# Side-chain changes in a minibinder against a bacterial MOSC domain-containing protein

The binder covers a patch of short helices and adjoining loops on its target, a bacterial MOSC domain-containing protein. Valine, leucine and proline give this surface a hydrophobic middle, bordered by exposed backbone groups, a glutamate and an arginine.

Target sequence: MSGFVAAIYLAPGGGEPMQARKAARAVPGRGLDGDRYFKGAGAFSGRVSPGREVTELTLIEDEVIEHLKRDLGLDVTAADSRRNLVTRLIPLNDLVGAEFRVGNVLLRGTGLCEPCVSLVKSPENTHLLRGLAHKGGLRAQILSEGVIAVGDLVGPSATAQLAAVG

The starting design is a 75-residue minibinder that lays two helices across the patch.

Starting sequence: LRREYERLVGTLERQVAEWERRIGVVVAAYNAGGDPEEMQRQFEALVRQLDYVDGRLKRAERILAAIIALEAAAN

The two are predicted to dock like this:
């Protein structure tokens, strides 16, 4: 099953708003070029605190954002998620521990993100959280260098797809 | 067995409501200018508790529904 990249967001510096991009360069071991956590590039990127799992970019399903807006009435945008890649038509939770491609870039899903407190907007919306567990997004490691662009296909690696057919 | 699961569902519903209330306190503190990192950390801990209890509630509700359906089929 294949999905696609609907939007790309980067935060050039800590505390700065997410900025939409048409494309971003993905670099193994470093992250997305232009994002605040990009190691070894630019004035404030490249420093990463130790963590339990490798995270070089993040993804969220646009369908989760649409659900929050349409079905739950929350005034949120995909940028409010502070995730890098917004996808459609791909169940990201199934990619934990799996290799997958975004365009020609190979990634590995490394874990799930927790929802951001900013997505709730107000205390009276807390009853709506009962369906958002495990829907905060996917953390990923970059395994090959390349450019990810809006419109790129997202899905199992080409090798895995060929094996399933054969 | 039905009465036991009805009591369990009621207990879990009250627990869900309590975790939701605690989360609302953190959201209010965040909106009032609380430290974003601290508020996110507290929020994440509480959401994990809500998810656990809600999962138990959904399973208990499914079991209760099955019990009711079996009782209806036995008549």
């Amino acid at each position: 099953m294949s999905g696609f990249v609907a939007a790309i967001y980067l935060a050039p510096g800590g505390g700065e708003p997410m900025q939409a991009r048409k494309a971003a360069r993905a670099v193994p071991g470093r992250g997305l070029d232009g994002d605040r956590y990009f190691k070894g590039a630019g004035a404030f990127s490249g420093r990463v605190s130790p963590g339990r799992e490798v995270t070089e970019l993040t993804l969220i399903e646009d369908e989760v954002i649409e659900h929050l807006k349409r079905d739950l009435g929350l005034d949120v945008t995909a940028a409010d998620s502070r995730r890098n890649l917004v996808t459609r038509l791909i169940p990201l939770n199934d990619l934990v521990g799996a290799e997958f491609r975004v365009g020609n870039v190979l990634l590995r899903g490394t874990g799930l993100c927790e929802p951001c407190v900013s997505l709730v907007k107000s205390p009276e919306n807390t009853h709506l959280l009962r369906g958002l567990a495990h829907k905060g997004g996917l953390r990923a490691q970059i395994l090959s260098e390349g450019v990810i662009a809006v419109g790129d296909l997202v899905g199992p690696s080409a090798t895995a797809q060929l094996a399933a057919v054969g | 067995l039905r009465r036991e699961y009805e009591r369990l569902v009621g207990t879990l519903e009250r627990q869900v409501a309590e975790w939701e209330r605690r989360i609302g306190v953190v959201v209010a503190a965040y909106n009032a200018g609380g430290d974003p990192e601290e508020m996110q950390r507290q929020f994440e801990a509480l959401v994990r508790q809500l998810d656990y209890v809600d999962g138990r509630l959904k399973r208990a509700e499914r079991i209760l529904a099955a019990i009711i359906a079996l009782e209806a089929a036995a008549n």

All structures and binding outcomes here are computational estimates, and none has been measured. Each step alters the template, meaning the best design so far, and its changes carry forward only if the variant ranks better.

## 1. D51Y

Binder Asp51, on helix 2, rests against target Ala133. With tyrosine in its place, the design ranks far better and becomes the template. Tyr51 keeps that contact, packs against target Leu129 and hydrogen-bonds to its backbone, while binder Arg48 gains contact with target Glu114. Tyrosine probably suits this site because its ring covers nonpolar surface and its hydroxyl can reach exposed backbone.

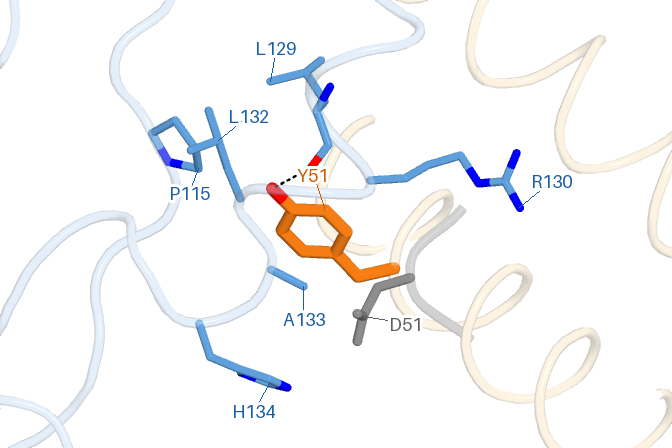
D51Y is shown with the old side chain in gray, the new one in orange, and target residues, including Leu129 and Ala133, in blue. Here and below, any dashes link polar atoms that lie close in one sampled model; the discussion ignores those that don't recur across predictions.

## 2. Q40R+E44M+L50A

On binder helix 2, Gln40 hydrogen-bonds to the backbone of target Pro115 and Val117, Glu44 lies near the like-charged target Glu114, and Leu50 touches target Arg130. The variant ranks far worse, with no reliable placement on the target. Losing the glutamine's bonds and the leucine's bulk may outweigh any relief of repulsion, but the effects cannot be separated.

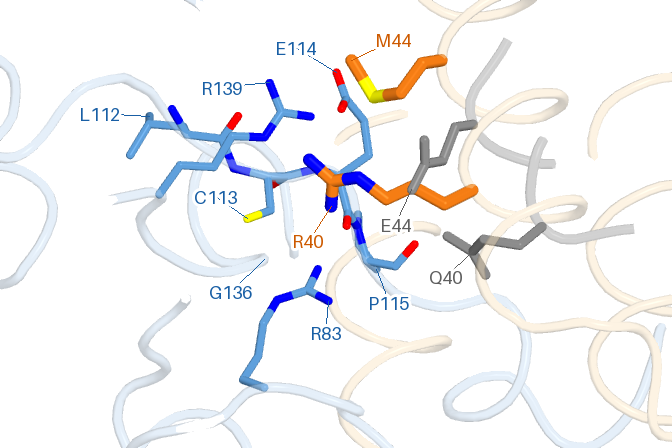
Q40R and E44M are laid onto the template's pose near target Glu114, Pro115 and Arg139.

## 3. I23L

Ile23, on binder helix 1, lies against target Thr126 and Leu129. Leucine ranks about the same, so the template stays. The new side chain meets the same residues, suggesting that either branching pattern fits here.

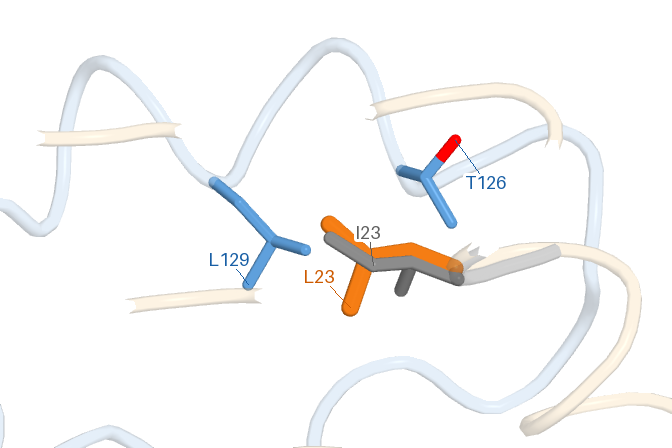
I23L is shown beside target Thr126 and Leu129.

## 4. E20D+Y30N+Y51T

Binder Glu20 contacts target Thr126 and His127, binder Tyr30 covers target Val117 and Ser118, and binder Tyr51 engages target Leu129 and Ala133. The result is a far poorer predicted binder whose bound position is uncertain. Every replacement is shorter than the original, so both helices may lose their reach to the surface.

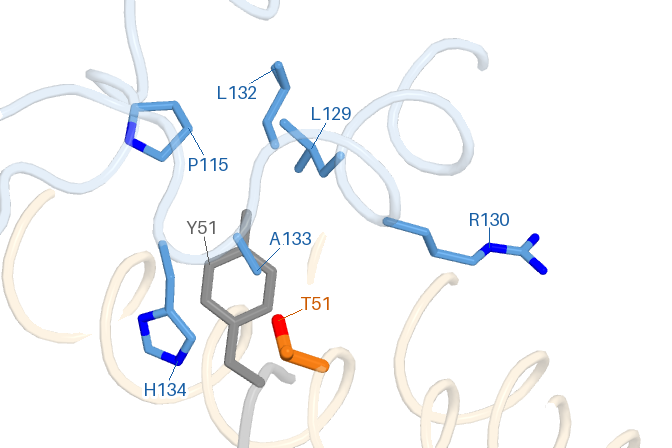
Y51T is shown with target Pro115, Leu129 and Ala133.

## 5. V47F+R48N+Y51D

On binder helix 2, Val47 grazes target Glu114, Pro115 and Leu129, Arg48 forms a salt bridge with target Glu114, and Tyr51 bonds to the backbone of target Leu129. This combination ranks far worse. Phe47 packs broadly, extending to target Leu132 and Ala133, but Asn48 and Asp51 hardly reach the target. The added ring apparently cannot make up for the lost tyrosine and salt bridge.

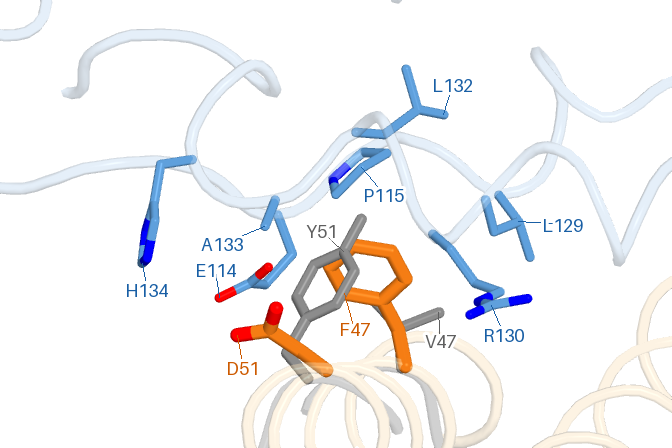
V47F and Y51D are shown among target Glu114, Pro115, Leu129, Leu132 and Ala133.

## 6. L70A

Binder Leu70, near the end of helix 2, has no lasting contact with the target. Alanine leaves the ranking essentially unchanged and is not adopted. It also stays clear of the target, which probably explains the indifference.

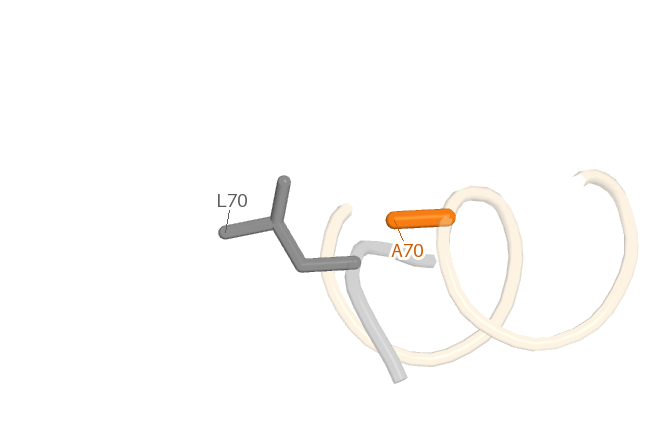
L70A is shown with no target residue near enough to draw.

## 7. V27L

Val27, on binder helix 1, sits against target Val120, Ser122 and Pro123. The leucine variant ranks about level with the template, which is retained. Leu27 additionally reaches target Thr126, and binder Tyr30, Gln40 and Val47 gain packing. However, hydrogen bonds from binder Glu20 to target Thr126 and from binder Gln40 to target Pro115 disappear, so gains and losses may cancel.

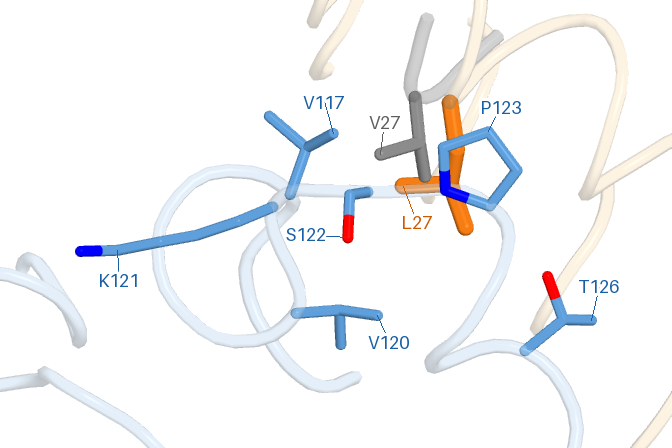
V27L is shown with target Val120, Ser122, Pro123 and Thr126.

## 8. L1S+I23L+A69E

Binder Leu1 and Ala69 lie outside the interface, while Ile23 touches target Thr126 and Leu129. Together the changes give a better predicted binder, and all enter the template. Leu23 keeps the same partners, Ser1 and Glu69 make no lasting target contact, and binder Gln40 and Phe43 lose their contacts with target Pro115. These contacts do not explain the gain. Since I23L alone is neutral in step 3, the more polar ends may contribute.

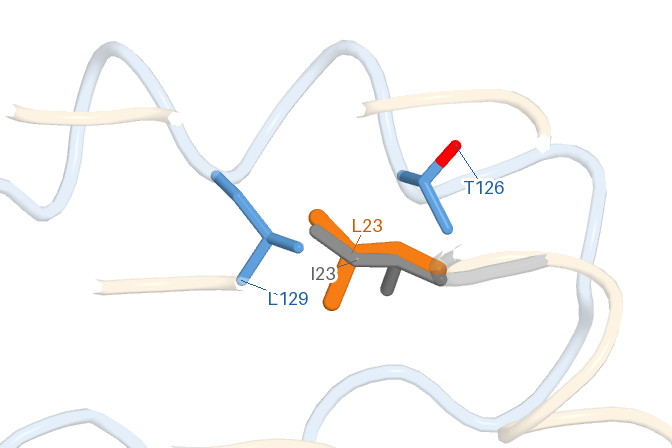
I23L is shown against target Thr126 and Leu129.

## 9. R48Y

Arg48, on binder helix 2, leans on target Glu114. Tyrosine at this position ranks far worse. It makes no persistent target contact, and this isolated change suggests that a long, flexible, positive side chain suits the acidic loop residue much better than a neutral ring does.

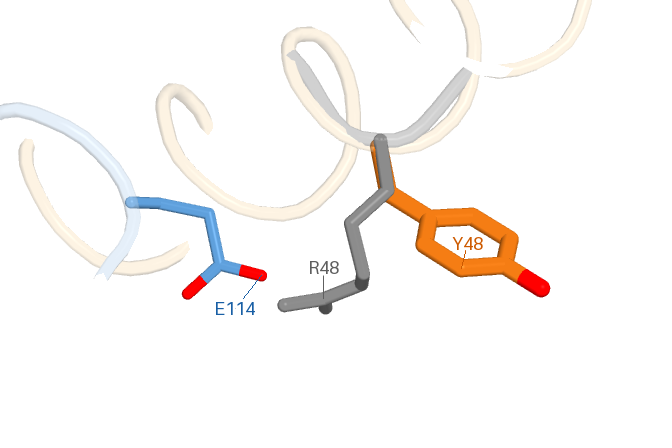
R48Y is shown near target Glu114.

## 10. Y30L+Q40N+L50I

Binder Tyr30 covers target Val117 and Ser118, binder Gln40 touches target Cys116 and bonds to the backbone of Val117, and binder Leu50 meets target Arg130. The variant ranks far worse and cannot be placed with confidence. Although Q40N and L50I preserve chemical character, altered reach and shape, along with the missing ring, may spoil the fit.

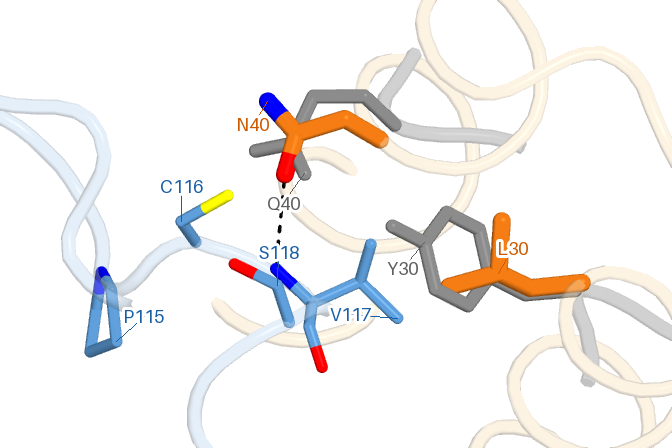
Q40N and Y30L are shown beside target Pro115, Cys116, Val117 and Ser118.

## 11. L8E+V16I+E44P

On binder helix 1, Leu8 makes no lasting target contact and Val16 touches target Arg130. On helix 2, Glu44 sits near target Glu114. The design ranks better and becomes the template.

Glu8 stays off the target, Ile16 retains the Arg130 contact, and Pro44 only brushes Glu114. Binder Gln40 leaves target Cys116 and Val117 to touch target Arg82 and hydrogen-bond to the backbone of target Gly15, while binder Arg48 now lies near the like-charged target Arg139. Removing repulsion between the glutamates may help, even though proline usually strains a helix, but no change is tested alone.

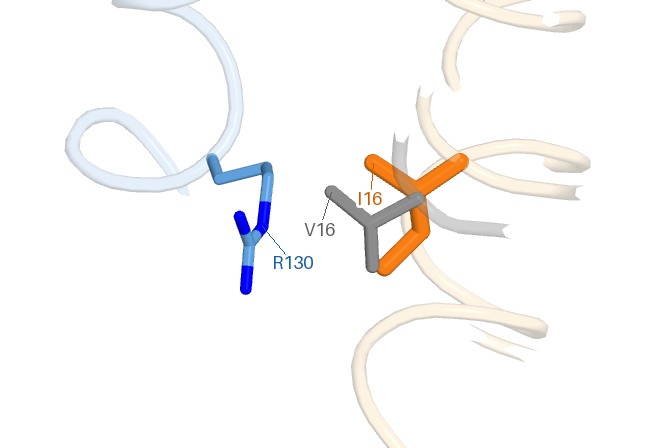
V16I is shown next to target Arg130.

## 12. I16A+M39R+L50Y

Binder Ile16 and Leu50 both contact target Arg130, with Leu50 also on target Leu129, and binder Met39 skims target Val117. A far poorer predicted binder results. Ala16 falls short of the target, whereas Arg39 and Tyr50 keep their predecessors' partners. Despite some gains elsewhere, binder Glu20 loses packing against target Thr126, as does binder Phe43 against target Leu129. Shrinking one neighbor of Arg130 while enlarging another may shift how the helices sit.

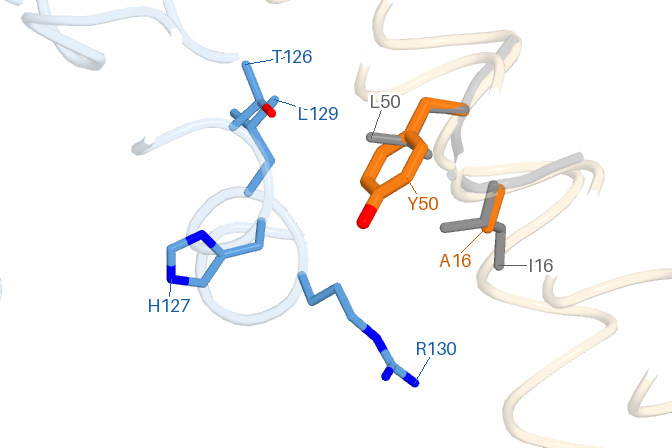
L50Y and I16A are shown with target Thr126, His127, Leu129 and Arg130.

## 13. V26M+F43Q+Y51E

Binder Val26 grazes target Val117, and binder Phe43 covers target Cys116, Val117, Val120 and Leu129. Binder Tyr51 now spans target Glu114, Pro115, Leu129 and Ala133. The variant ranks far worse, and no dependable complex emerges. Replacing both rings with polar side chains probably strips away hydrophobic packing, and Glu51 could also repel target Glu114.

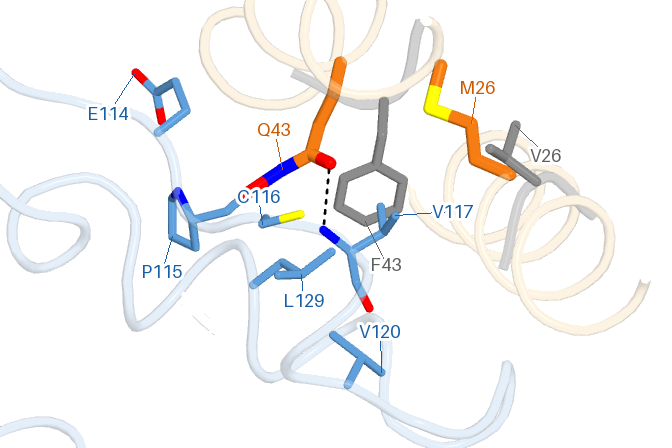
F43Q and V26M are shown with target Cys116, Val117, Val120 and Leu129.

## 14. E20H+N31D+E37M

Binder Glu20 contacts target Thr126 and His127, binder Asn31 hydrogen-bonds to the backbone of target Lys121, and binder Glu37 touches target Gly14. These changes rank far worse, leaving the bound arrangement unresolved. One possible cause is that aspartate lacks the hydrogen-bond donor of asparagine, though either other change could be responsible.

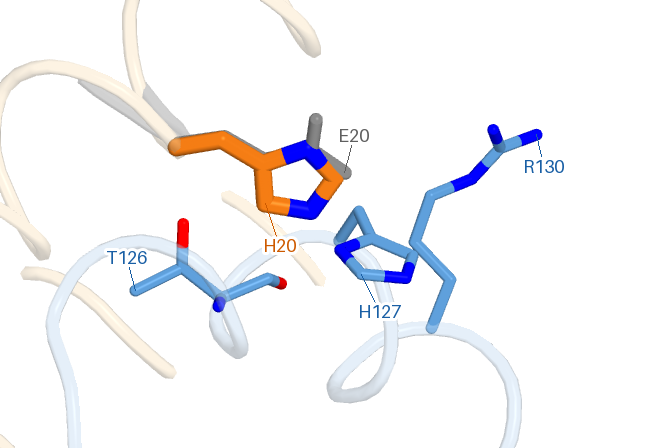
E20H is laid onto the template's pose beside target Thr126, His127 and Arg130.

## 15. I16V+E37K+V47A

Binder Ile16, Glu37 and Val47 touch target Arg130, Gly14 and Glu114, respectively. The variant is a far poorer predicted binder, without a trustworthy position on the target. Earlier templates accommodate Val16, so the charge reversal at position 37 or the reduced bulk at 47 seems the likelier cause.

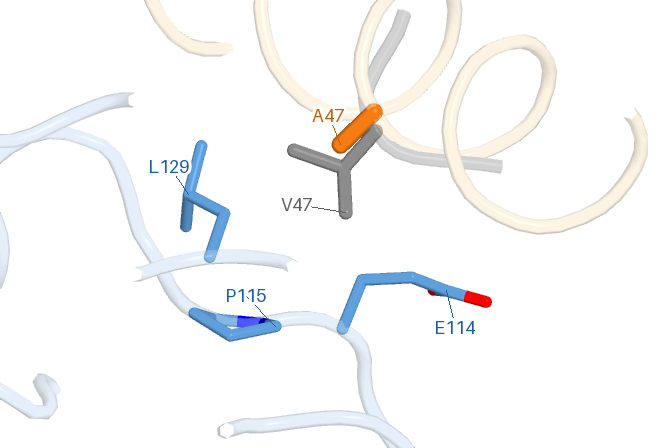
V47A is laid onto the template's pose near target Glu114, Pro115 and Leu129.

## 16. I16V+V47E+Y51L

Binder Ile16 meets target Arg130, binder Val47 meets target Glu114, and binder Tyr51 hydrogen-bonds to the backbone of target Leu129 and Ala133. The design ranks far worse, and its contacts cannot be assigned reliably. Glu47 would put a negative charge beside Glu114, and leucine has no hydroxyl to offer the target backbone, so both plausibly contribute.

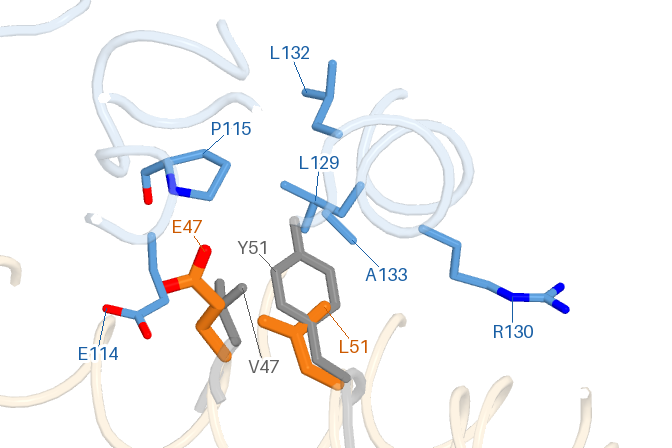
Y51L and V47E are laid onto the template's pose with target Glu114, Pro115, Leu129 and Ala133.

## The final design

The best design is the template from step 11, which carries L1S+L8E+V16I+I23L+E44P+D51Y+A69E. It ranks far better than the starting design, and its interface is predicted with confidence.

Final sequence: SRREYEREVGTLERQIAEWERRLGVVVAAYNAGGDPEEMQRQFPALVRQLYYVDGRLKRAERILAAIIELEAAAN

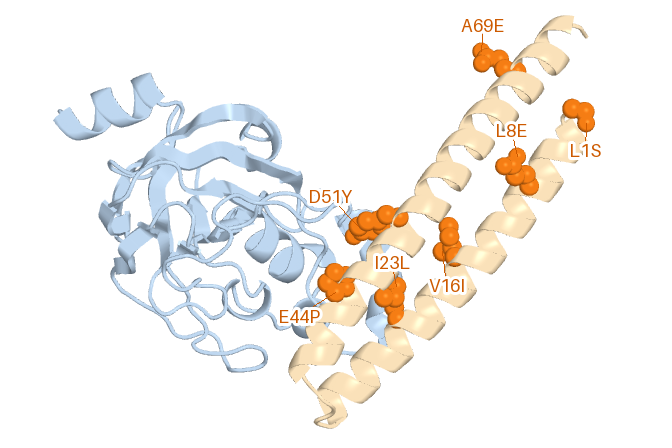
The whole final complex is shown with the target in pale blue, the binder in pale orange, and side chains that differ from the start as orange spheres.

## What this target wants from a binder

The predictions favor aromatic side chains on helix 2 over the target's hydrophobic middle. Binder Tyr51 has direct support from a single change, and it combines packing with hydrogen bonds to the backbone of target Leu129 and Ala133. Binder Phe43 covers target Val117, Val120 and Leu129, although it is altered only in combination. On helix 1, medium aliphatic residues fit: isoleucine or leucine at position 23, and valine or leucine at 27.

At the edges, the predictions favor complementary charge. Binder Arg48, also supported by a single change, pairs with target Glu114. Binder Asp54, never varied, pairs with target Arg130, which binder Ile16 and Leu50 flank. Binder Glu20, Tyr30, Asn31 and Gln40 supply further packing or hydrogen bonds, but their individual importance is unresolved.

The changes to avoid, on these predictions, are replacing Tyr51 or Arg48 and, less certainly, making position 43 polar, trimming position 16, 47 or 50 to alanine, or placing acidic side chains beside target Glu114.